Editing a minibinder against a Nannocystis hemerythrin domain protein

The target is the hemerythrin HHE cation binding domain-containing protein from Nannocystis.

Target sequence: MPSIFDHLQAEHQRLRQSLVRLRVAEPGGDPQQCFYRLLCEYTAYARAEEHVLYSYLIHIQSVQQRAIEGLQEHERLDELLREAERVPWGDARRDSTINLLCEAMSRHLREEERDLLAPARRMLSDREAAGLGACFVAERTRVYRDLSRLDEDAKLGPRRPVRPG

Starting binder sequence: MLPRSIRARIIRRFLRMIEMAELGERGELPPYAAAIAEEIARKSERVMRELGITPEEYEEELRKFLAR

Predicted complex (target, then binder):
């Protein structure tokens, strides 16, 4: 049974790959698509991690502070992603905004692995880690489903006019 | 004292886990996942109280949660 730590390791690796793709132009690539992929992958990871792992760890005195700091870091990353989404492609601020986001996200992943995930792995039983893993997958799936609905609604829009012939 | 936005996030996280625990009670989660969700839900009220989350803050977030 995969543990929550196995799932989070895979999520962190996926996010790192998406950050590289966002920063490195590929021939024929679509940077806006790379950004939206990162946004979706991050949102599903962050919400599931908050709802499951942080909610569990916040009950444990020795790691409670770290779990709360994780919530604060996610709040900041959410803000950086919203800011990056607002900057038009071609704007002079685009490169610096993307670099700031990538640096902040990379730092979060690295510090979390060192300061929260490593100690949590040592203190949780295999049974706890497997149970959290199953909760994480269920929650990540729900968030992806919600994001797919929001994306479809945004394309159609509540103000989308009835098109004349 | 934690910022208001962080207290609201904590409340919403616990409300989500309470919802998952209810799914577990109906047999809609694997047993080992249901046990985890139930444990988080059971402990949430004490933790929220210890963190200084007020009943008014909880009720406000609950109303928003139920309205989604």
């Amino acid at each position: 049974m995969p543990s929550i730590f196995d799932h989070l390791q895979a999520e962190h690796q996926r996010l790192r790959q998406s950050l590289v793709r966002l920063r490195v132009a590929e021939p024929g690539g679509d940077p806006q698509q790379c950004f939206y992929r990162l946004l979706c992958e991050y949102t599903a990871y962050a919400r599931a991690e908050e709802h499951v792992l942080y909610s569990y760890l916040i009950h444990i005195q020795s790691v409670q502070q770290r779990a709360i700091e994780g919530l604060q870091e996610h709040e900041r990353l959410d803000e950086l992603l919203r800011e990056a989404e607002r900057v038009p492609w071609g704007d002079a601020r685009r490169d610096s905004t993307i670099n700031l986001l990538c640096e902040a996200m990379s730092r979060h992943l690295r510090e979390e692995e060192r300061d929260l995930l490593a100690p949590a792995r040592r203190m949780l039983s295999d049974r706890e880690a497997a149970g959290l893993g199953a909760c994480f997958v269920a929650e990540r799936t729900r968030v992806y489903r919600d994001l797919s609905r929001l994306d479809e609604d945004a394309k159609l829009g509540p103000r989308r006019p009835v098109r004349p012939g | 004292m934690l910022p208001r936005s962080i207290r609201a996030r904590i409340i919403r996280r616990f409300l989500r886990m309470i919802e998952m625990a209810e799914l577990g009670e109906r047999g809609e989660l694997p047993p080992y996942a249901a046990a985890i969700a139930e444990e988080i839900a059971r402990k949430s009220e004490r933790v929220m109280r210890e963190l200084g989350i007020t009943p008014e803050e909880y009720e406000e977030e609950l109303r928003k949660f139920l309205a989604r």

Every structure and change in binding described here is computed, not measured.

The first trial applies R16Y/Y32F/V47R to the starting design, our initial reference, and binding should weaken sharply. On the binder's first helix, Tyr16 keeps target His51 but gives up Glu139 and Arg142. On its second, Phe32 loses target Ala134 and Arg47 loses target Ile58. All three positions shed contacts, so no single edit can be blamed.

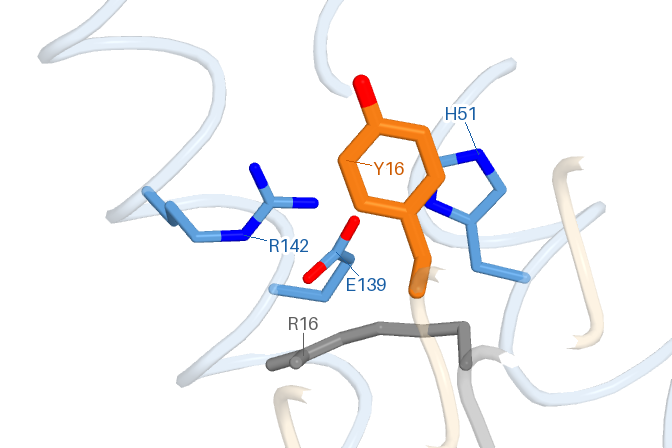
R16Y, with the old side chain gray, the new one orange, and target His51, Glu139 and Arg142 blue. Throughout, dashed lines are the polar contacts of just the one model drawn; the description keeps to bonds found in a majority of the models.

R9H leaves a weaker predicted binder. Binder Arg9 forms a salt bridge with target Asp78. Histidine loses this and hydrogen bonds to target Glu75, while binder Ser5 loses its own bond to that glutamate. A shorter, mostly neutral side chain probably cannot replace arginine beside these acids.

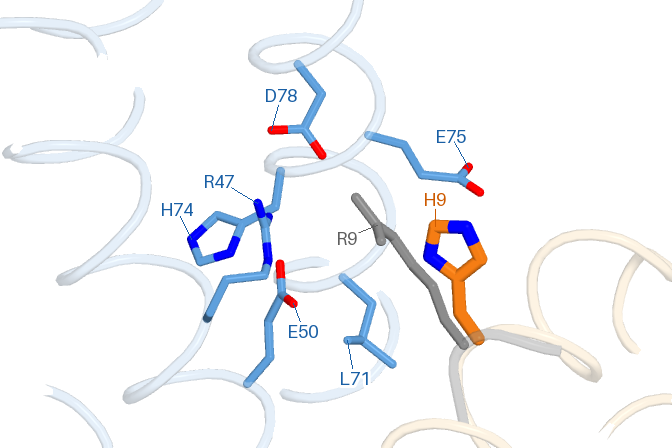
R9H with target Arg47, Glu50, Glu75 and Asp78.

The prediction for P30L places it level with the reference, and the edit is not kept. Pro30 lies in a binder loop with no lasting target contact, and leucine only grazes target Ala134.

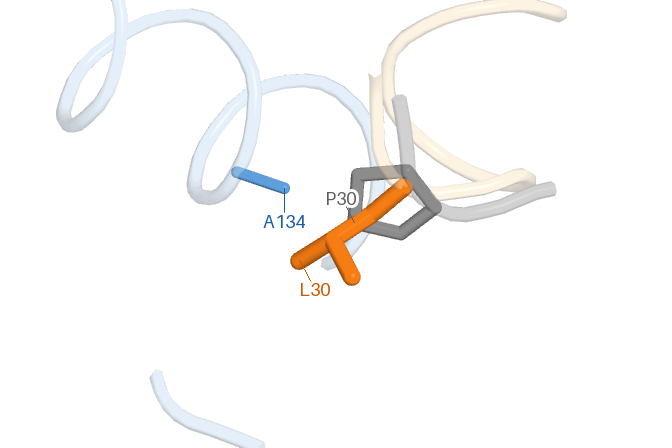
P30L with target Ala134.

When I10P/R16Y/E39R is applied, binding is expected to fall steeply. The variant cannot be placed reliably, so there are no new contacts to read. Binder Ile10 normally rests on target Ile58 and Leu71, and proline could both remove that packing and disrupt the first helix, though the other edits may contribute.

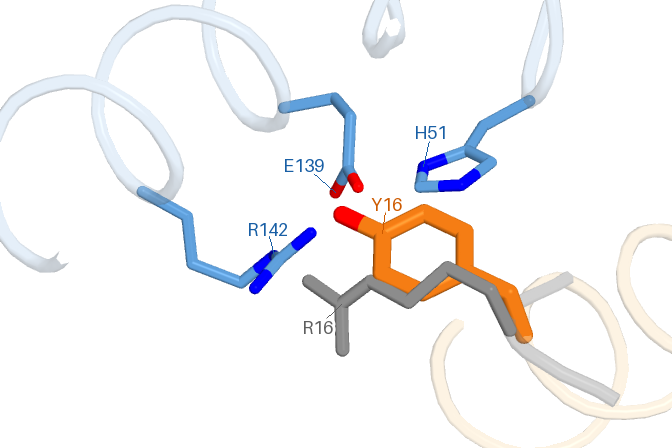
R16Y, laid onto the reference pose, with target His51, Glu139 and Arg142.

K43Q gives an about equally good binder in the model, so the reference stands. Lysine and glutamine both lie against target His59 from the second helix, suggesting that this contact does not need a positive charge.

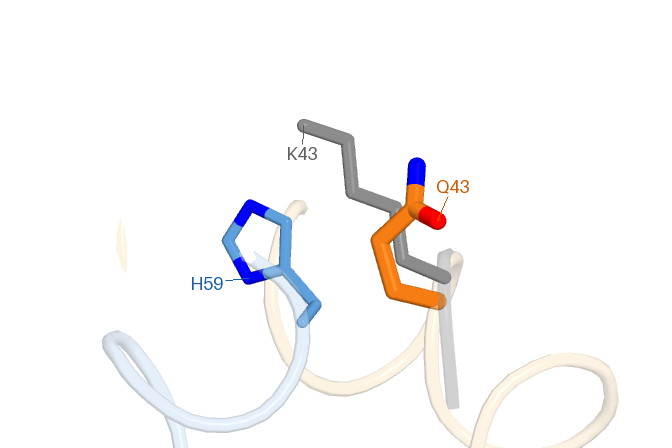
K43Q with target His59.

Modelling puts L51W far below the reference. Leu51, on the binder's second helix, touches target Ile58, and tryptophan also reaches Gln64 and Ile68. However, binder Ile10 loses target Leu71, and binder Phe14 loses target Ser55. The big ring seems to gain its contacts by disturbing the first helix's fit.

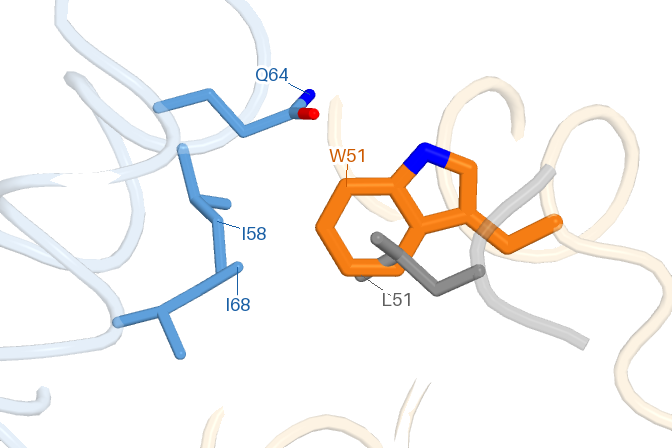
L51W with target Ile58, Gln64 and Ile68.

With F14I, the hold on the target should loosen. Binder Phe14 extends from the first helix to target Ser55, Ile58 and His59, whereas isoleucine makes no persistent contact. Hydrophobicity is apparently not enough without the ring's reach.

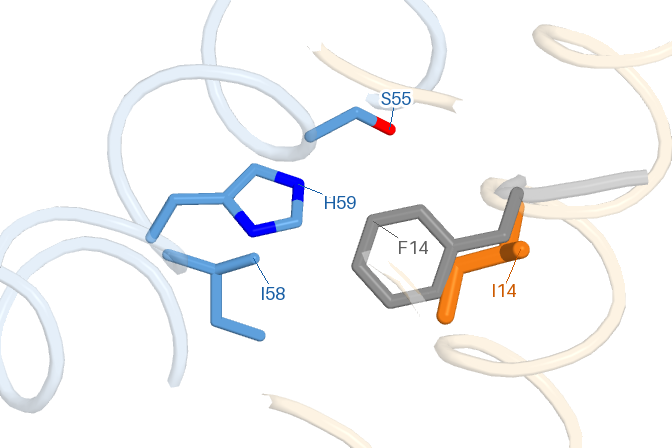
F14I with target Ser55, Ile58 and His59.

I6S makes the design a weaker binder by prediction. Ile6, early in the binder's first helix, leans on target Gln72, and serine hydrogen bonds to it instead. That bond competes with water and probably does not repay the lost nonpolar packing.

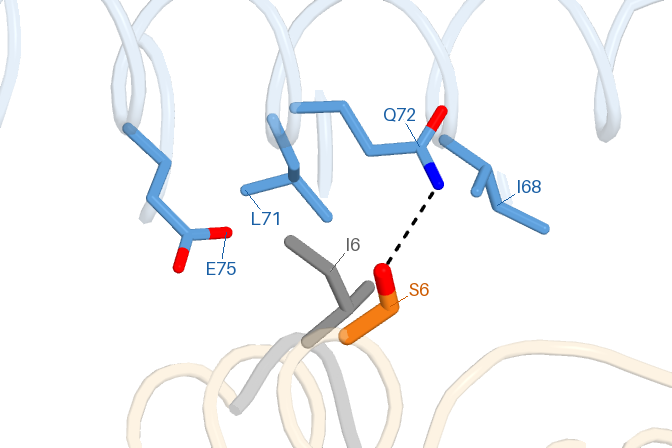
I6S with target Ile68, Leu71, Gln72 and Glu75.

The calculation ranks Y32P far above the reference, and this variant takes its place. Binder Tyr32 lies across target Met1, Ala130, Gly131 and Ala134, while proline merely brushes the last two. The gains come along the binder's first helix: Arg16 forms a salt bridge with target Asp146, Met17 reaches target Glu139, and Met20 meets target Ala138. Proline often suits the start of a helix, and removing the ring at the start of the second may let the first settle against the target.

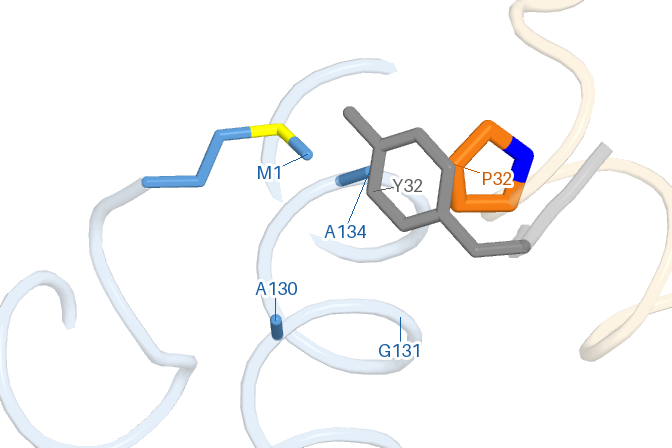
Y32P with target Met1, Ala130, Gly131 and Ala134.

When I40Y is added to this new reference, binding should weaken greatly. Binder Ile40, on the second helix, sits against target Ser55 and Tyr56. Tyrosine keeps both, adds target His59 and hydrogen bonds to the Ser55 backbone. Yet binder Phe14 loses target Ser55 and Ile58, and the bridge from binder Arg16 to target Asp146 breaks, which suggests crowding.

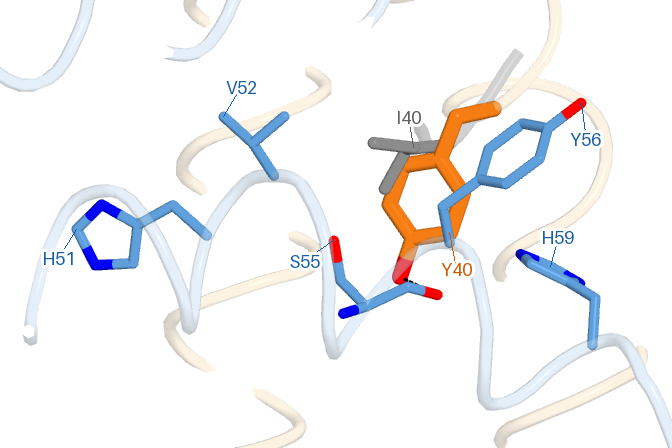
I40Y with target Ser55, Tyr56 and His59.

M17F yields a much weaker predicted binder. Phenylalanine retains methionine's contacts with target His51 and Val52 but trades Glu139 for Ser55. Binder Arg16 and Glu19 lose their salt bridges to target Asp146 and Arg142, respectively. A rigid ring probably cannot fit where flexible methionine does without shifting the helix.

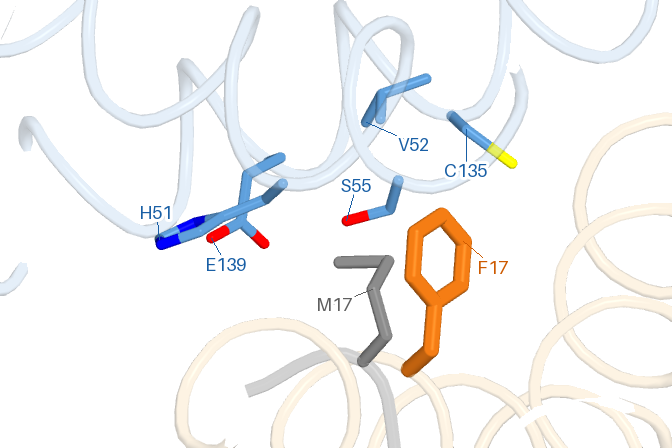
M17F with target His51, Val52, Ser55 and Glu139.

Modelling places V47L below the reference. Leucine touches target Ile58 and His59 just as valine does, but binder Met17 loses target Val52 and Glu139, and the bridge to target Asp146 goes again. Even a little extra bulk here may alter the seating farther along the interface.

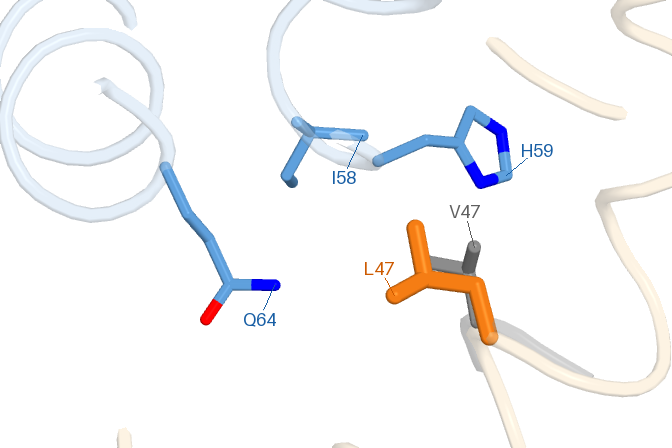
V47L with target Ile58, His59 and Gln64.

With L2W/R9L/R13D, binding is expected to drop sharply. No reliable complex emerges, so only the old contacts offer clues. Binder Leu2 touches target Ile68, Arg9 pairs with target Glu50 and Asp78, and Arg13 also pairs with that Glu50. Removing both arginines and putting an acid near the glutamate is plausibly costly, but the edits cannot be separated.

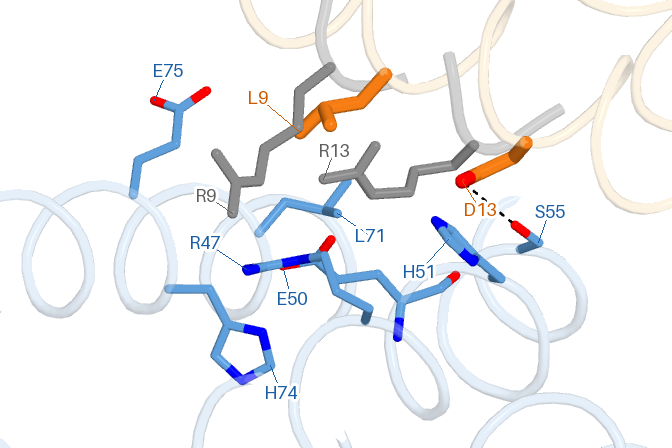
R13D and R9L with target Arg47, Glu50, His51 and Glu75.

A8R/R13I/P30L produces a stronger predicted binder, and all three edits enter the reference. Binder positions 8 and 30 make no stable target contact before or after. Ile13 gives up arginine's salt bridge to target Glu50 but still rests on Glu50 and His51, adds Leu71, and removes a positive charge near target Arg47. Binder Ile6 also reaches target Leu71, and binder Lys43 gains a backbone hydrogen bond with target His59. Better packing and less repulsion at position 13 are a plausible explanation, though no variant tests R13I alone.

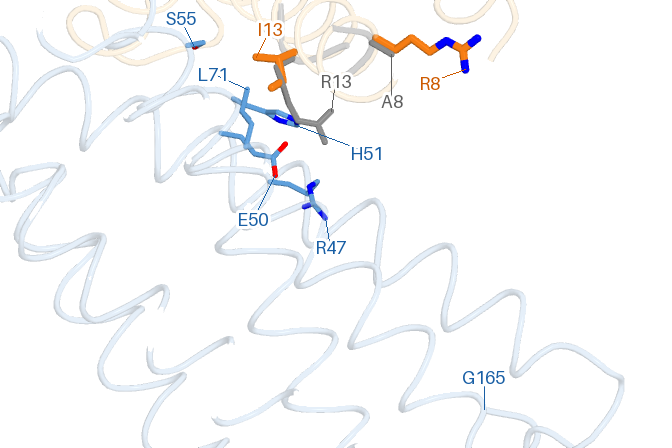
R13I and A8R with target Arg47, Glu50, His51 and Leu71.

When M17Q is applied to that reference, binding should weaken. Glutamine hydrogen bonds to the backbone of target His51 but loses methionine's contact with Val52. Binder Arg16 and Met20 also let go of target Asp146 and Ala138, respectively. Taken with M17F, this suggests that the site prefers a side chain both flexible and nonpolar.

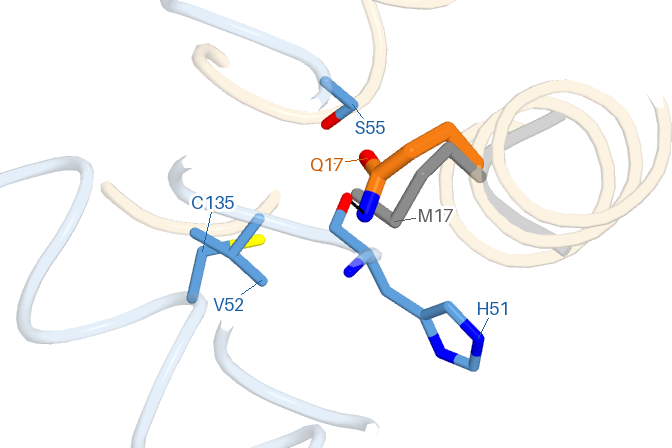
M17Q with target His51, Val52, Ser55 and Cys135.

A33F leaves a poorer binder in the model. Ala33, on the binder's second helix, tucks against target Ala134 and Cys135, while phenylalanine touches Cys135 and Ala138. Binder Arg16 loses its packing against target Glu139 and its bridge to Asp146, as though the ring props this end of the interface open.

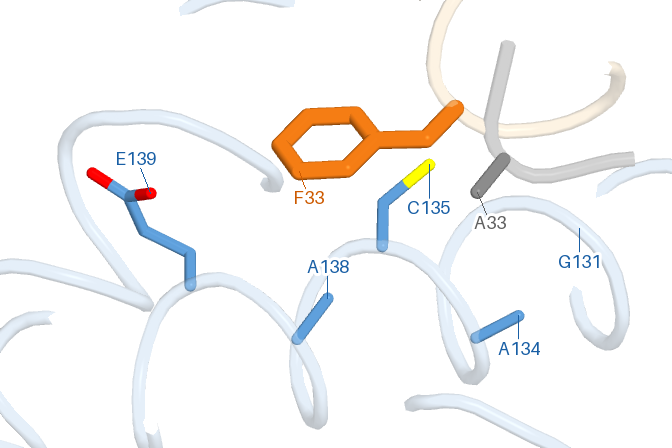
A33F with target Ala134, Cys135, Ala138 and Glu139.

The best design overall carries A8R/R13I/P30L/Y32P. It is predicted to bind far better than the start, with a confidently modelled interface.

Final binder sequence: MLPRSIRRRIIRIFLRMIEMAELGERGELLPPAAAIAEEIARKSERVMRELGITPEEYEEELRKFLAR

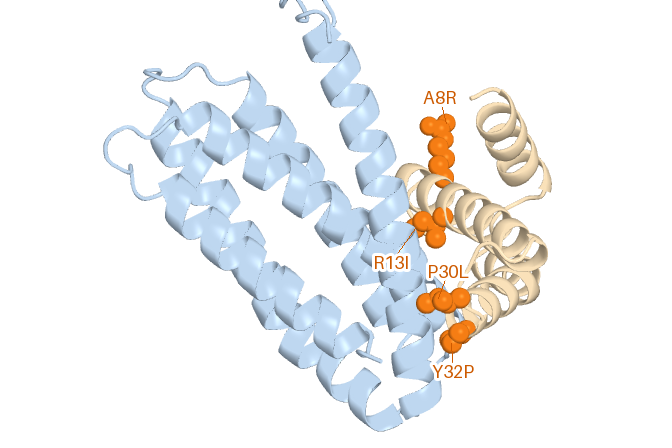
The final complex, with the target pale blue, the binder pale orange, and side chains that differ from the start as orange spheres.

Against this target, the predictions favor a binder whose first helix presents a nonpolar face: isoleucines at 6, 10 and perhaps 13 around target Leu71, an aromatic Phe14 against target Ser55 and His59, and a flexible Met17 against target His51 and Val52. Charged binder residues flank that face, with Arg9 pairing with target Glu50 and Asp78, Arg16 with target Glu139 and Asp146, and Glu19 with target Arg142. On the binder's second helix, they favor proline at 32 and modest side chains at Ala33, Ile40, Val47 and Leu51, while position 43 tolerates glutamine.

They disfavor extra bulk at binder positions 17, 33, 40, 47 and 51, shorter side chains at 9 and 14, and trading nonpolar packing for a hydrogen bond at 6 or 17. Above all, they argue against gaining a local contact at the expense of the packing and salt bridges along the rest of the interface.